Researcher: What is the target, and where does the binder sit on it?

Modeller: It is a NUDIX hydrolase from Bacillota. The site is its C-terminal helix and a neighbouring strand, a surface of aromatic and aliphatic side chains interspersed with polar ones. All the structures and changes in binding discussed here come from computation, not from measurement.

Researcher: Here is the target sequence: MSRLEEKTVNIEKIFTGKVISLQVEDVELPNGKMSKREVIKHPGAVAVLAITDDEKIVMVEQYRKALEKTIVEIPAGKLEAGEDPEVCAKRELEEETGYDCKELEWLISFYTSPGFADEIIHLYIAKGLEKKENAASPDEDEFVNLLELTLEEAEQYIKKQKIYDAKTAYAIQYLQLQKVLKK

The starting design is a minibinder of 69 residues: SILDFFDDYLSRNPGERPSYDMSIFMLTNLLQFYDQAEARVAAGEDTPEVQRLIRRVRDLLRRVYDRMR

Backbone model:
């Protein structure tokens, strides 16, 4: 039993959207006092560090309304209900980039903002990329630019804050680590 | 030092995969140390002390990498 656990006593649902929901929970703290917790529920997501045979990083550039900014990221997408993350990773890679891959390996999973949201990202590494004939296209309301960057170019994008999200920064650090070690 | 801290952490937890937060903390610091040391060499400060630092940082990076896999 955790002495840190906060027992939910009541849940008030505030908003249910297409992607997230917001609820406020009345909780009993470990000391027996009551408090409120604002919680965002999220279906979870995958992200794919996709490396071409000539060692370029497949990236997407898109406008992020929540940031009011266009940034460059590794391909990523939300899990569908009951979807296995590995299956989702292959699907999202194809949908956003048109690539299939021969190798797909889980690297890490992490919560993005555990202080108020349960969003989790499952990060995969994909190699042996092949363009898939008849790959699914992005939705009509999605506008993205596809980029293939060298590691050096990605490092410049970080310095210029064109790459500005946690999952992509982590992925680039992983590649920088590999470069230092000269696998 | 922070390098001593990482050495100690990795020694006490052999074979354990570090959390995302710990991985980022170690990688951010170690890669920065490595870049700074390599820049000192490129600027002409290729001393035994700088080379020892590079070797130590590379060793720590290898140990982190082995844990991430």
């Amino acid at each position: 039993m955790s002495r840190l656990e906060e027992k939910t006593v009541n849940i008030e649902k505030i908003f249910t959207g297409k992607v997230i929901s917001l609820q406020v929970e009345d909780v009993e703290l470990p000391n027996g006092k009551m408090s409120k917790r604002e919680v965002i529920k999220h279906p979870g997501a995958v992200a794919v560090l996709a490396i071409t045979d000539d060692e370029k990083i497949v990236m997407v550039e898109q406008y992020r309304k929540a940031l009011e900014k266009t940034i460059v990221e590794i391909p990523a997408g939300k899990l569908e209900a009951g979807e296995d993350p590995e299956v989702c990773a292959k699907r999202e890679l194809e949908e956003e980039t048109g690539y299939d891959c021969k190798e797909l390996e889980w690297l890490i999973s992490f919560y993005t903002s555990p202080g108020f949201a349960d969003e989790i990202i499952h990060l995969y590494i994909a190699k042996g990329l092949e363009k898939k004939e008849n790959a699914a296209s992005p939705d009509e309301d999605e506008f993205v630019n596809l980029l293939e960057l060298t590691l050096e170019e990605a490092e410049q994008y970080i310095k210029k804050q064109k790459i500005y999200d946690a999952k992509t920064a982590y992925a680039i650090q992983y590649l920088q680590l590999q470069k230092v070690l000269k696998k | 030092s922070i390098l001593d801290f990482f050495d100690d952490y990795l020694s006490r937890n052999p074979g354990e995969r570090p959390s995302y937060d710990m991985s980022i903390f170690m990688l951010t610091n170690l890669l920065q140390f490595y870049d700074q040391a390599e820049a000192r060499v490129a600027a002409g400060e290729d001393t035994p002390e700088v080379q020892r630092l590079i070797r130590r940082v590379r060793d720590l990076l290898r140990r982190v990498y082995d844990r991430m896999r």

The first step is L61→F, in the binder's third helix. What happens?

Modeller: Predicted binding is far weaker. The leucine rests against L177 and V180 on the target helix, whereas the phenylalanine variant has no reliable placement on the target. A rigid ring may be too bulky for this spot.

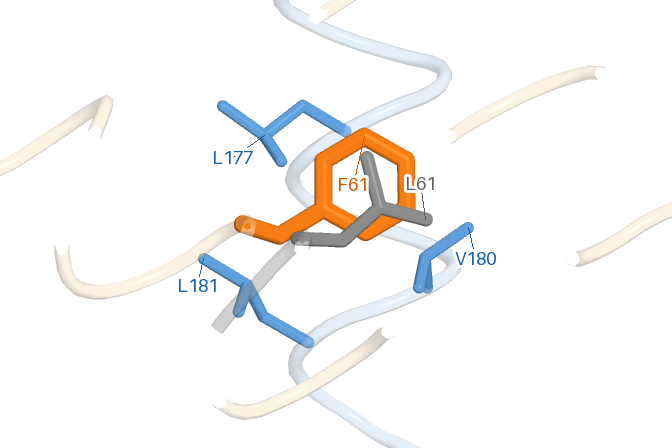
Binder swap L61→F beside target L177, V180 and L181, with the old side chain in gray, the new one in orange and target residues in blue. In every panel, a dashed line is a polar contact in that particular model; the description keeps to bonds found in a majority of the models.

Researcher: What about L61→Q at the same position?

Modeller: It also underperforms badly in silico, again without a trustworthy bound structure. Glutamine is nearer to leucine in size, but would bring a polar amide to the target's greasy L177 and V180. Together, the two swaps suggest that both shape and hydrophobicity matter here. The starting design remains the baseline.

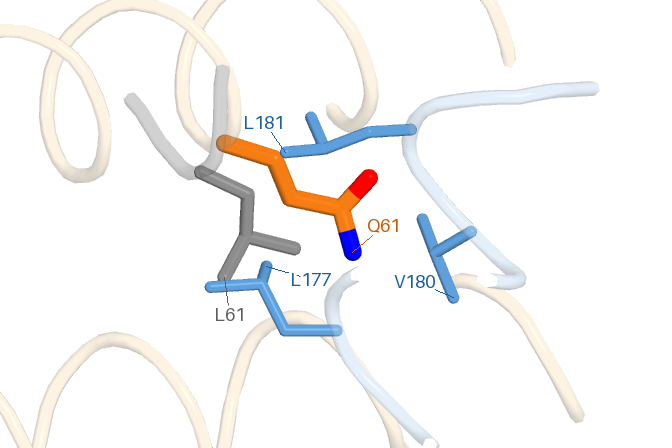
Binder swap L61→Q, with target L177, V180 and L181.

Researcher: How does L27→M, in the binder's second helix, fare?

Modeller: Predicted affinity increases sharply, and this becomes the baseline. Leucine touches target Q173 and L177; methionine keeps both and also reaches Y170. Its longer, flexible chain plausibly fits further along the helix, and sulfur sits well against aromatic rings. Elsewhere, binder S23 now meets target Y170 and binder R69 hydrogen-bonds to target Y174, so some of the benefit may be indirect.

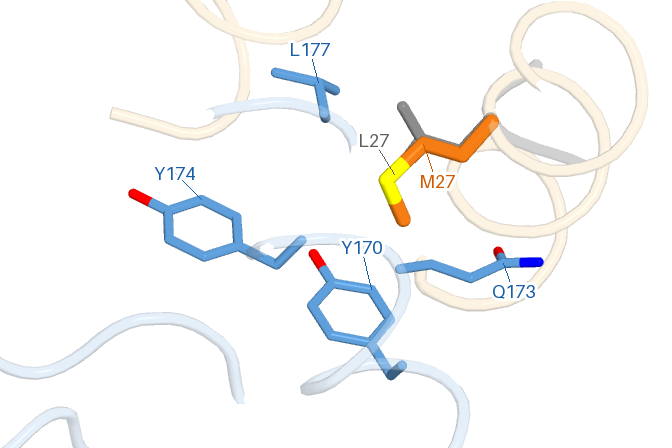
Binder swap L27→M, with target Y170, Q173, Y174 and L177.

Researcher: With M27 in place, what does Y20→A in the same helix do?

Modeller: That variant is predicted to bind far worse. The tyrosine spans target F110 on the strand and A166 and Y170 on the helix, and hydrogen-bonds to the A166 backbone. With alanine, the binder's position becomes uncertain. A methyl group presumably cannot bridge the two parts of the site.

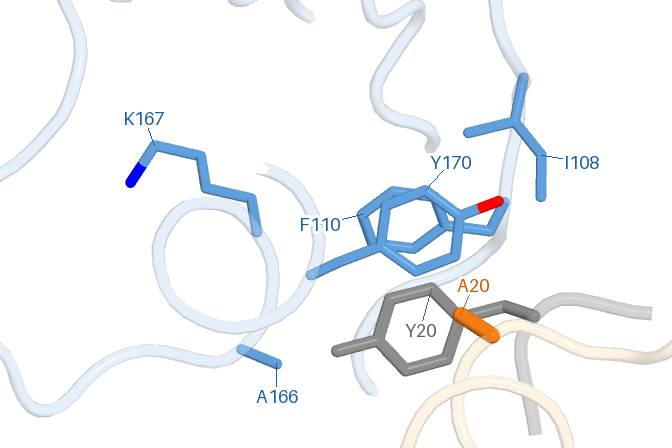
Binder swap Y20→A, with target I108, F110, A166, K167 and Y170.

Researcher: And L31→V, further along that helix?

Modeller: It is predicted to diminish binding greatly, so leucine stays. In the baseline, L31 lies against target Q176; the valine variant yields no dependable complex to inspect. Valine is shorter and branches next to the backbone, which helices tend to disfavor, so either lost reach or a less stable helix could be responsible.

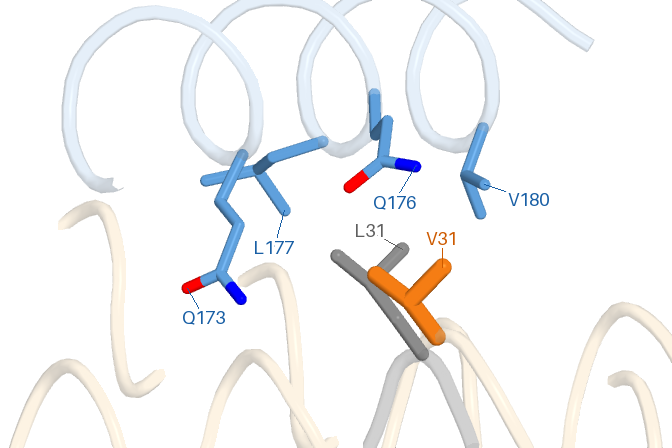
Binder swap L31→V, with target Q173, Q176, L177 and V180.

Researcher: What comes of M68→I, near the end of the binder's third helix?

Modeller: Predicted binding is about the same, and the swap is not kept. Methionine touches target Y170 and Y174, while isoleucine reaches only Y174. Binder R69 also loses a salt bridge to target E105 and its hydrogen bond to Y174. These contacts at the binder's tip seem to count for little.

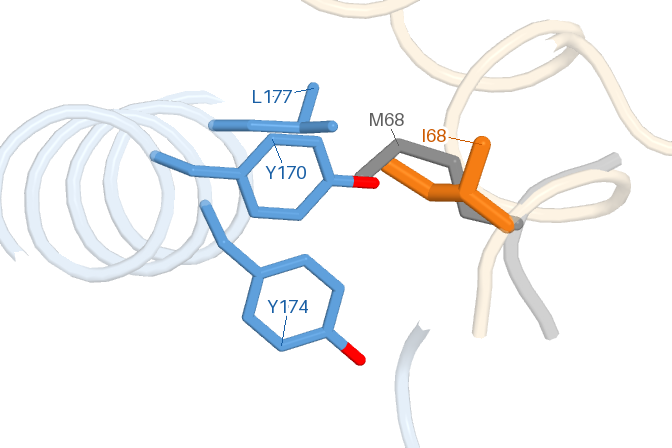
Binder swap M68→I, with target Y170, Y174 and L177.

Researcher: The next step is R62→W, also in the third helix. How does it compare?

Modeller: It underperforms the baseline in silico and is dropped. Both side chains lean on target L181, so the large ring finds no new partner. Binder R69 loses its links to target E105 and Y174, but that happens without a penalty in the previous step, so the contacts leave this decline unexplained.

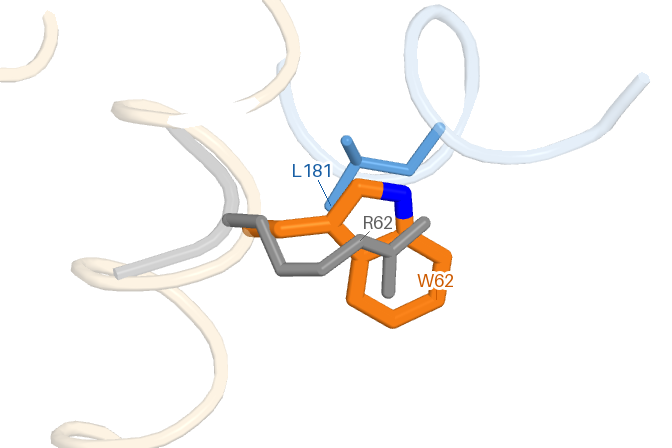
Binder swap R62→W, with target L181.

Researcher: Back in the second helix, what about I24→F?

Modeller: Predicted binding is much stronger, and F24 joins M27 in the baseline. Isoleucine meets only target Y170, whereas phenylalanine covers A169, Y170 and Q173. The broad ring probably buries more of the helix face.

Its neighbours adjust too. Binder S23 gains a hydrogen bond to target Y170, and binder T28 a backbone hydrogen bond to target Q173. Binder Y20 picks up target I108 and stops leaning on A166.

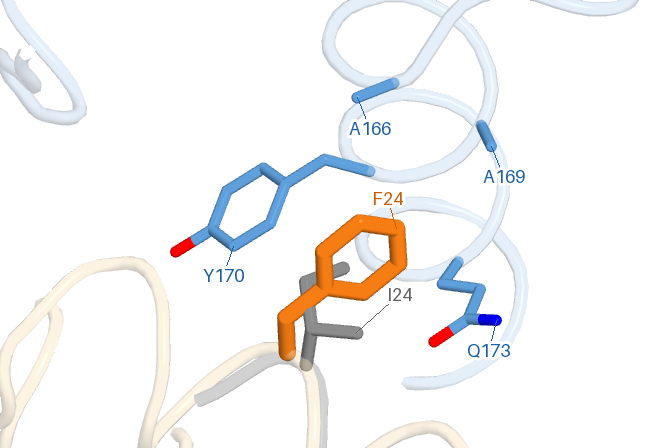
Binder swap I24→F, with target A166, A169, Y170 and Q173.

Researcher: And V64→L, in the third helix?

Modeller: This is predicted to boost binding, and it is carried forward. Valine has no consistent contact with the target, but leucine reaches target L177, and binder M27 now touches target Y174 as well. One extra carbon appears to extend the hydrophobic cluster around L177.

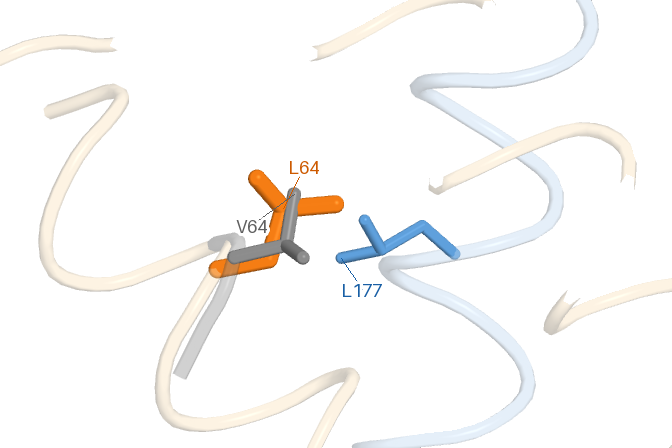
Binder swap V64→L, with target L177.

Researcher: On that baseline, what does F24→V do?

Modeller: Predicted affinity decreases steeply, so phenylalanine stays. Here the ring contacts target A166, A169, Y170 and Q173, and valine retains only Y170. Binder S23 loses both its packing and its hydrogen bond with target Y170, and binder Y20 loses target I108. Valine and isoleucine both seem too small to cover this patch or support the surrounding contacts.

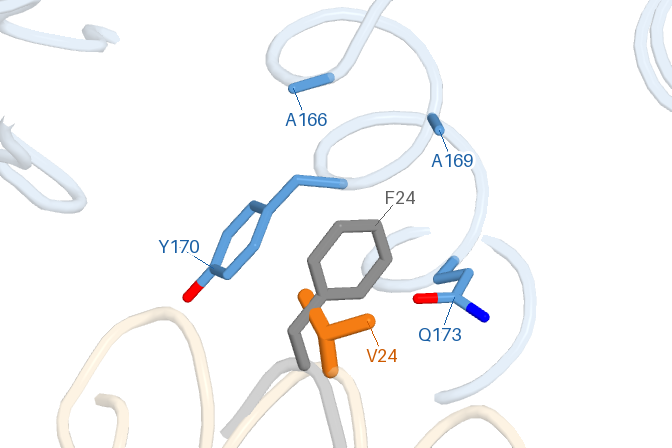
Binder swap F24→V, with target A166, A169, Y170 and Q173.

Researcher: Y20→A comes up again, now alongside F24 and L64. What is the result?

Modeller: The variant is predicted to bind worse, though the drop is smaller than before. This time there is a bound structure to read: alanine still touches target I108 and F110 on the strand but loses Y170 on the helix. That fits a bridging role for the tyrosine, which is retained. Binder F24 and L64 may cushion the loss, although their separate parts in that are unknown.

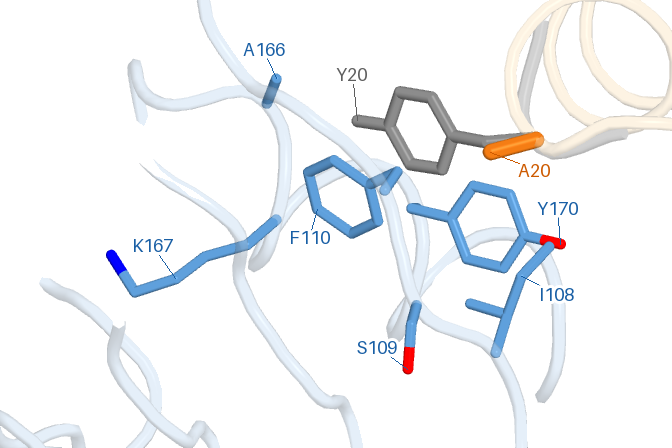
Binder swap Y20→A, with target residues including I108, F110 and Y170.

Researcher: How about R17→Y, in the loop before the binder's second helix?

Modeller: Predicted affinity is essentially unchanged, so arginine remains. Both residues lie against target W106 and hydrogen-bond to the backbone of target L107. Tyrosine also reaches target I108, with no evident benefit. The positive charge looks dispensable when those shared interactions survive.

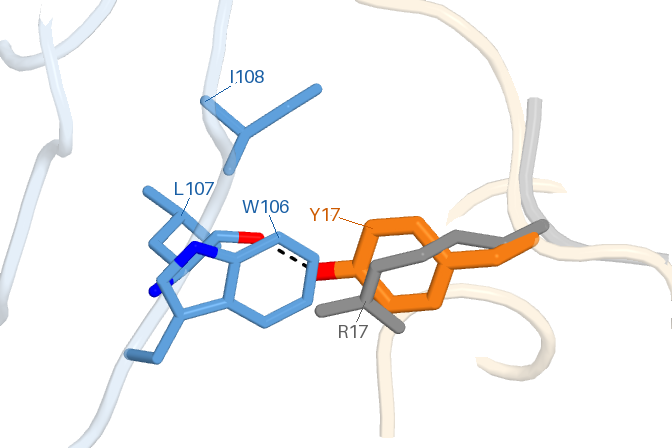
Binder swap R17→Y, with target W106, L107 and I108.

Researcher: And R62→Q, in the third helix?

Modeller: It performs on a par with the baseline in silico and is not adopted. Glutamine contacts target L181 just as arginine does. The methylene groups of either side chain are probably enough for that.

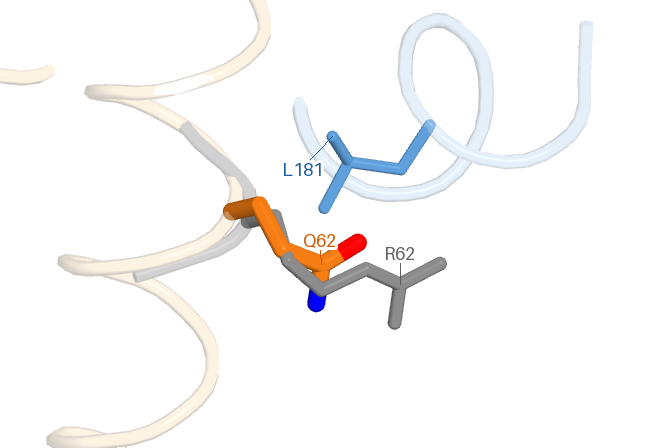
Binder swap R62→Q, with target L181.

Researcher: What follows from P18→Y, in the binder's loop?

Modeller: Predicted binding is weaker, and proline stays. Either residue only grazes target I108, but after the swap binder R17 loses its hydrogen bond to the target's L107 backbone. Proline restricts backbone motion, so it may hold the loop in a shape that positions its neighbour.

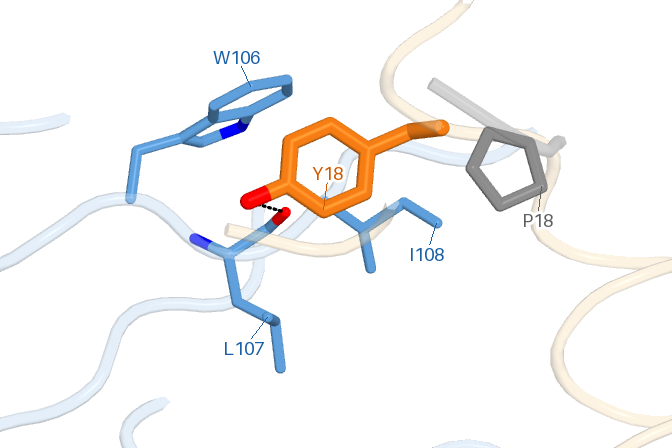
Binder swap P18→Y, with target W106, L107 and I108.

Researcher: And R62→H, back in the third helix?

Modeller: Predicted affinity holds steady, leaving the baseline as it is. Histidine preserves the contact with target L181. Arginine, glutamine and histidine thus look interchangeable here. Tryptophan's bulk might set it apart, though that comparison uses an earlier baseline.

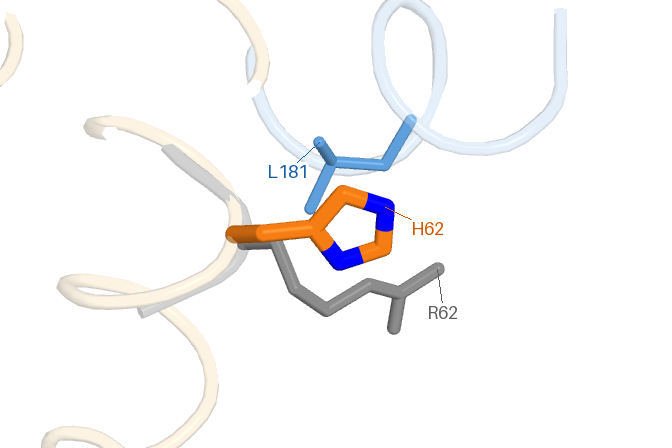
Binder swap R62→H, with target L181.

Researcher: Which design comes out best overall?

Modeller: The one carrying L27→M, I24→F and V64→L. It is predicted to bind far better than the starting design, and its interface is modelled with confidence. Its sequence is: SILDFFDDYLSRNPGERPSYDMSFFMMTNLLQFYDQAEARVAAGEDTPEVQRLIRRVRDLLRRLYDRMR

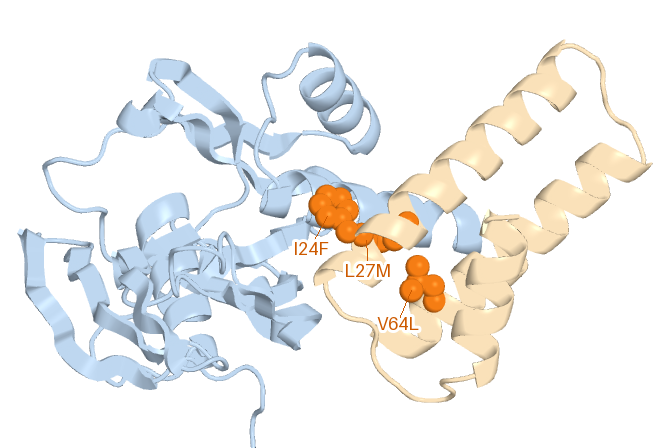
The whole final complex, with the target in pale blue, the binder in pale orange and the side chains that differ from the start as orange spheres.

Researcher: So what does this target want from a binder?

Modeller: The predictions favor hydrophobic side chains with enough reach to cover the target helix, especially around its Y170 and L177. On the binder's second helix, that means tyrosine at 20 to link strand and helix, phenylalanine at 24, flexible methionine at 27 and leucine at 31. On the third, they favor leucines at 61 and 64 against target L177. Proline is preferred at 18, probably for loop shape.

Hydrogen bonds accompany this packing, from binder S23, T28 and Y65 to target Y170, Q173 and Q178 respectively. Binder Y65 also lies broadly along the target helix, while binder Y34 and R58 engage target V180, but no swap tests any of these positions.

There is more freedom at binder 17, which accepts tyrosine, at 62, which accepts glutamine or histidine, and at 68, which accepts isoleucine. The predictions argue against small side chains at 20 and 24, valine at 31, phenylalanine or glutamine at 61, tryptophan at 62 and tyrosine at 18.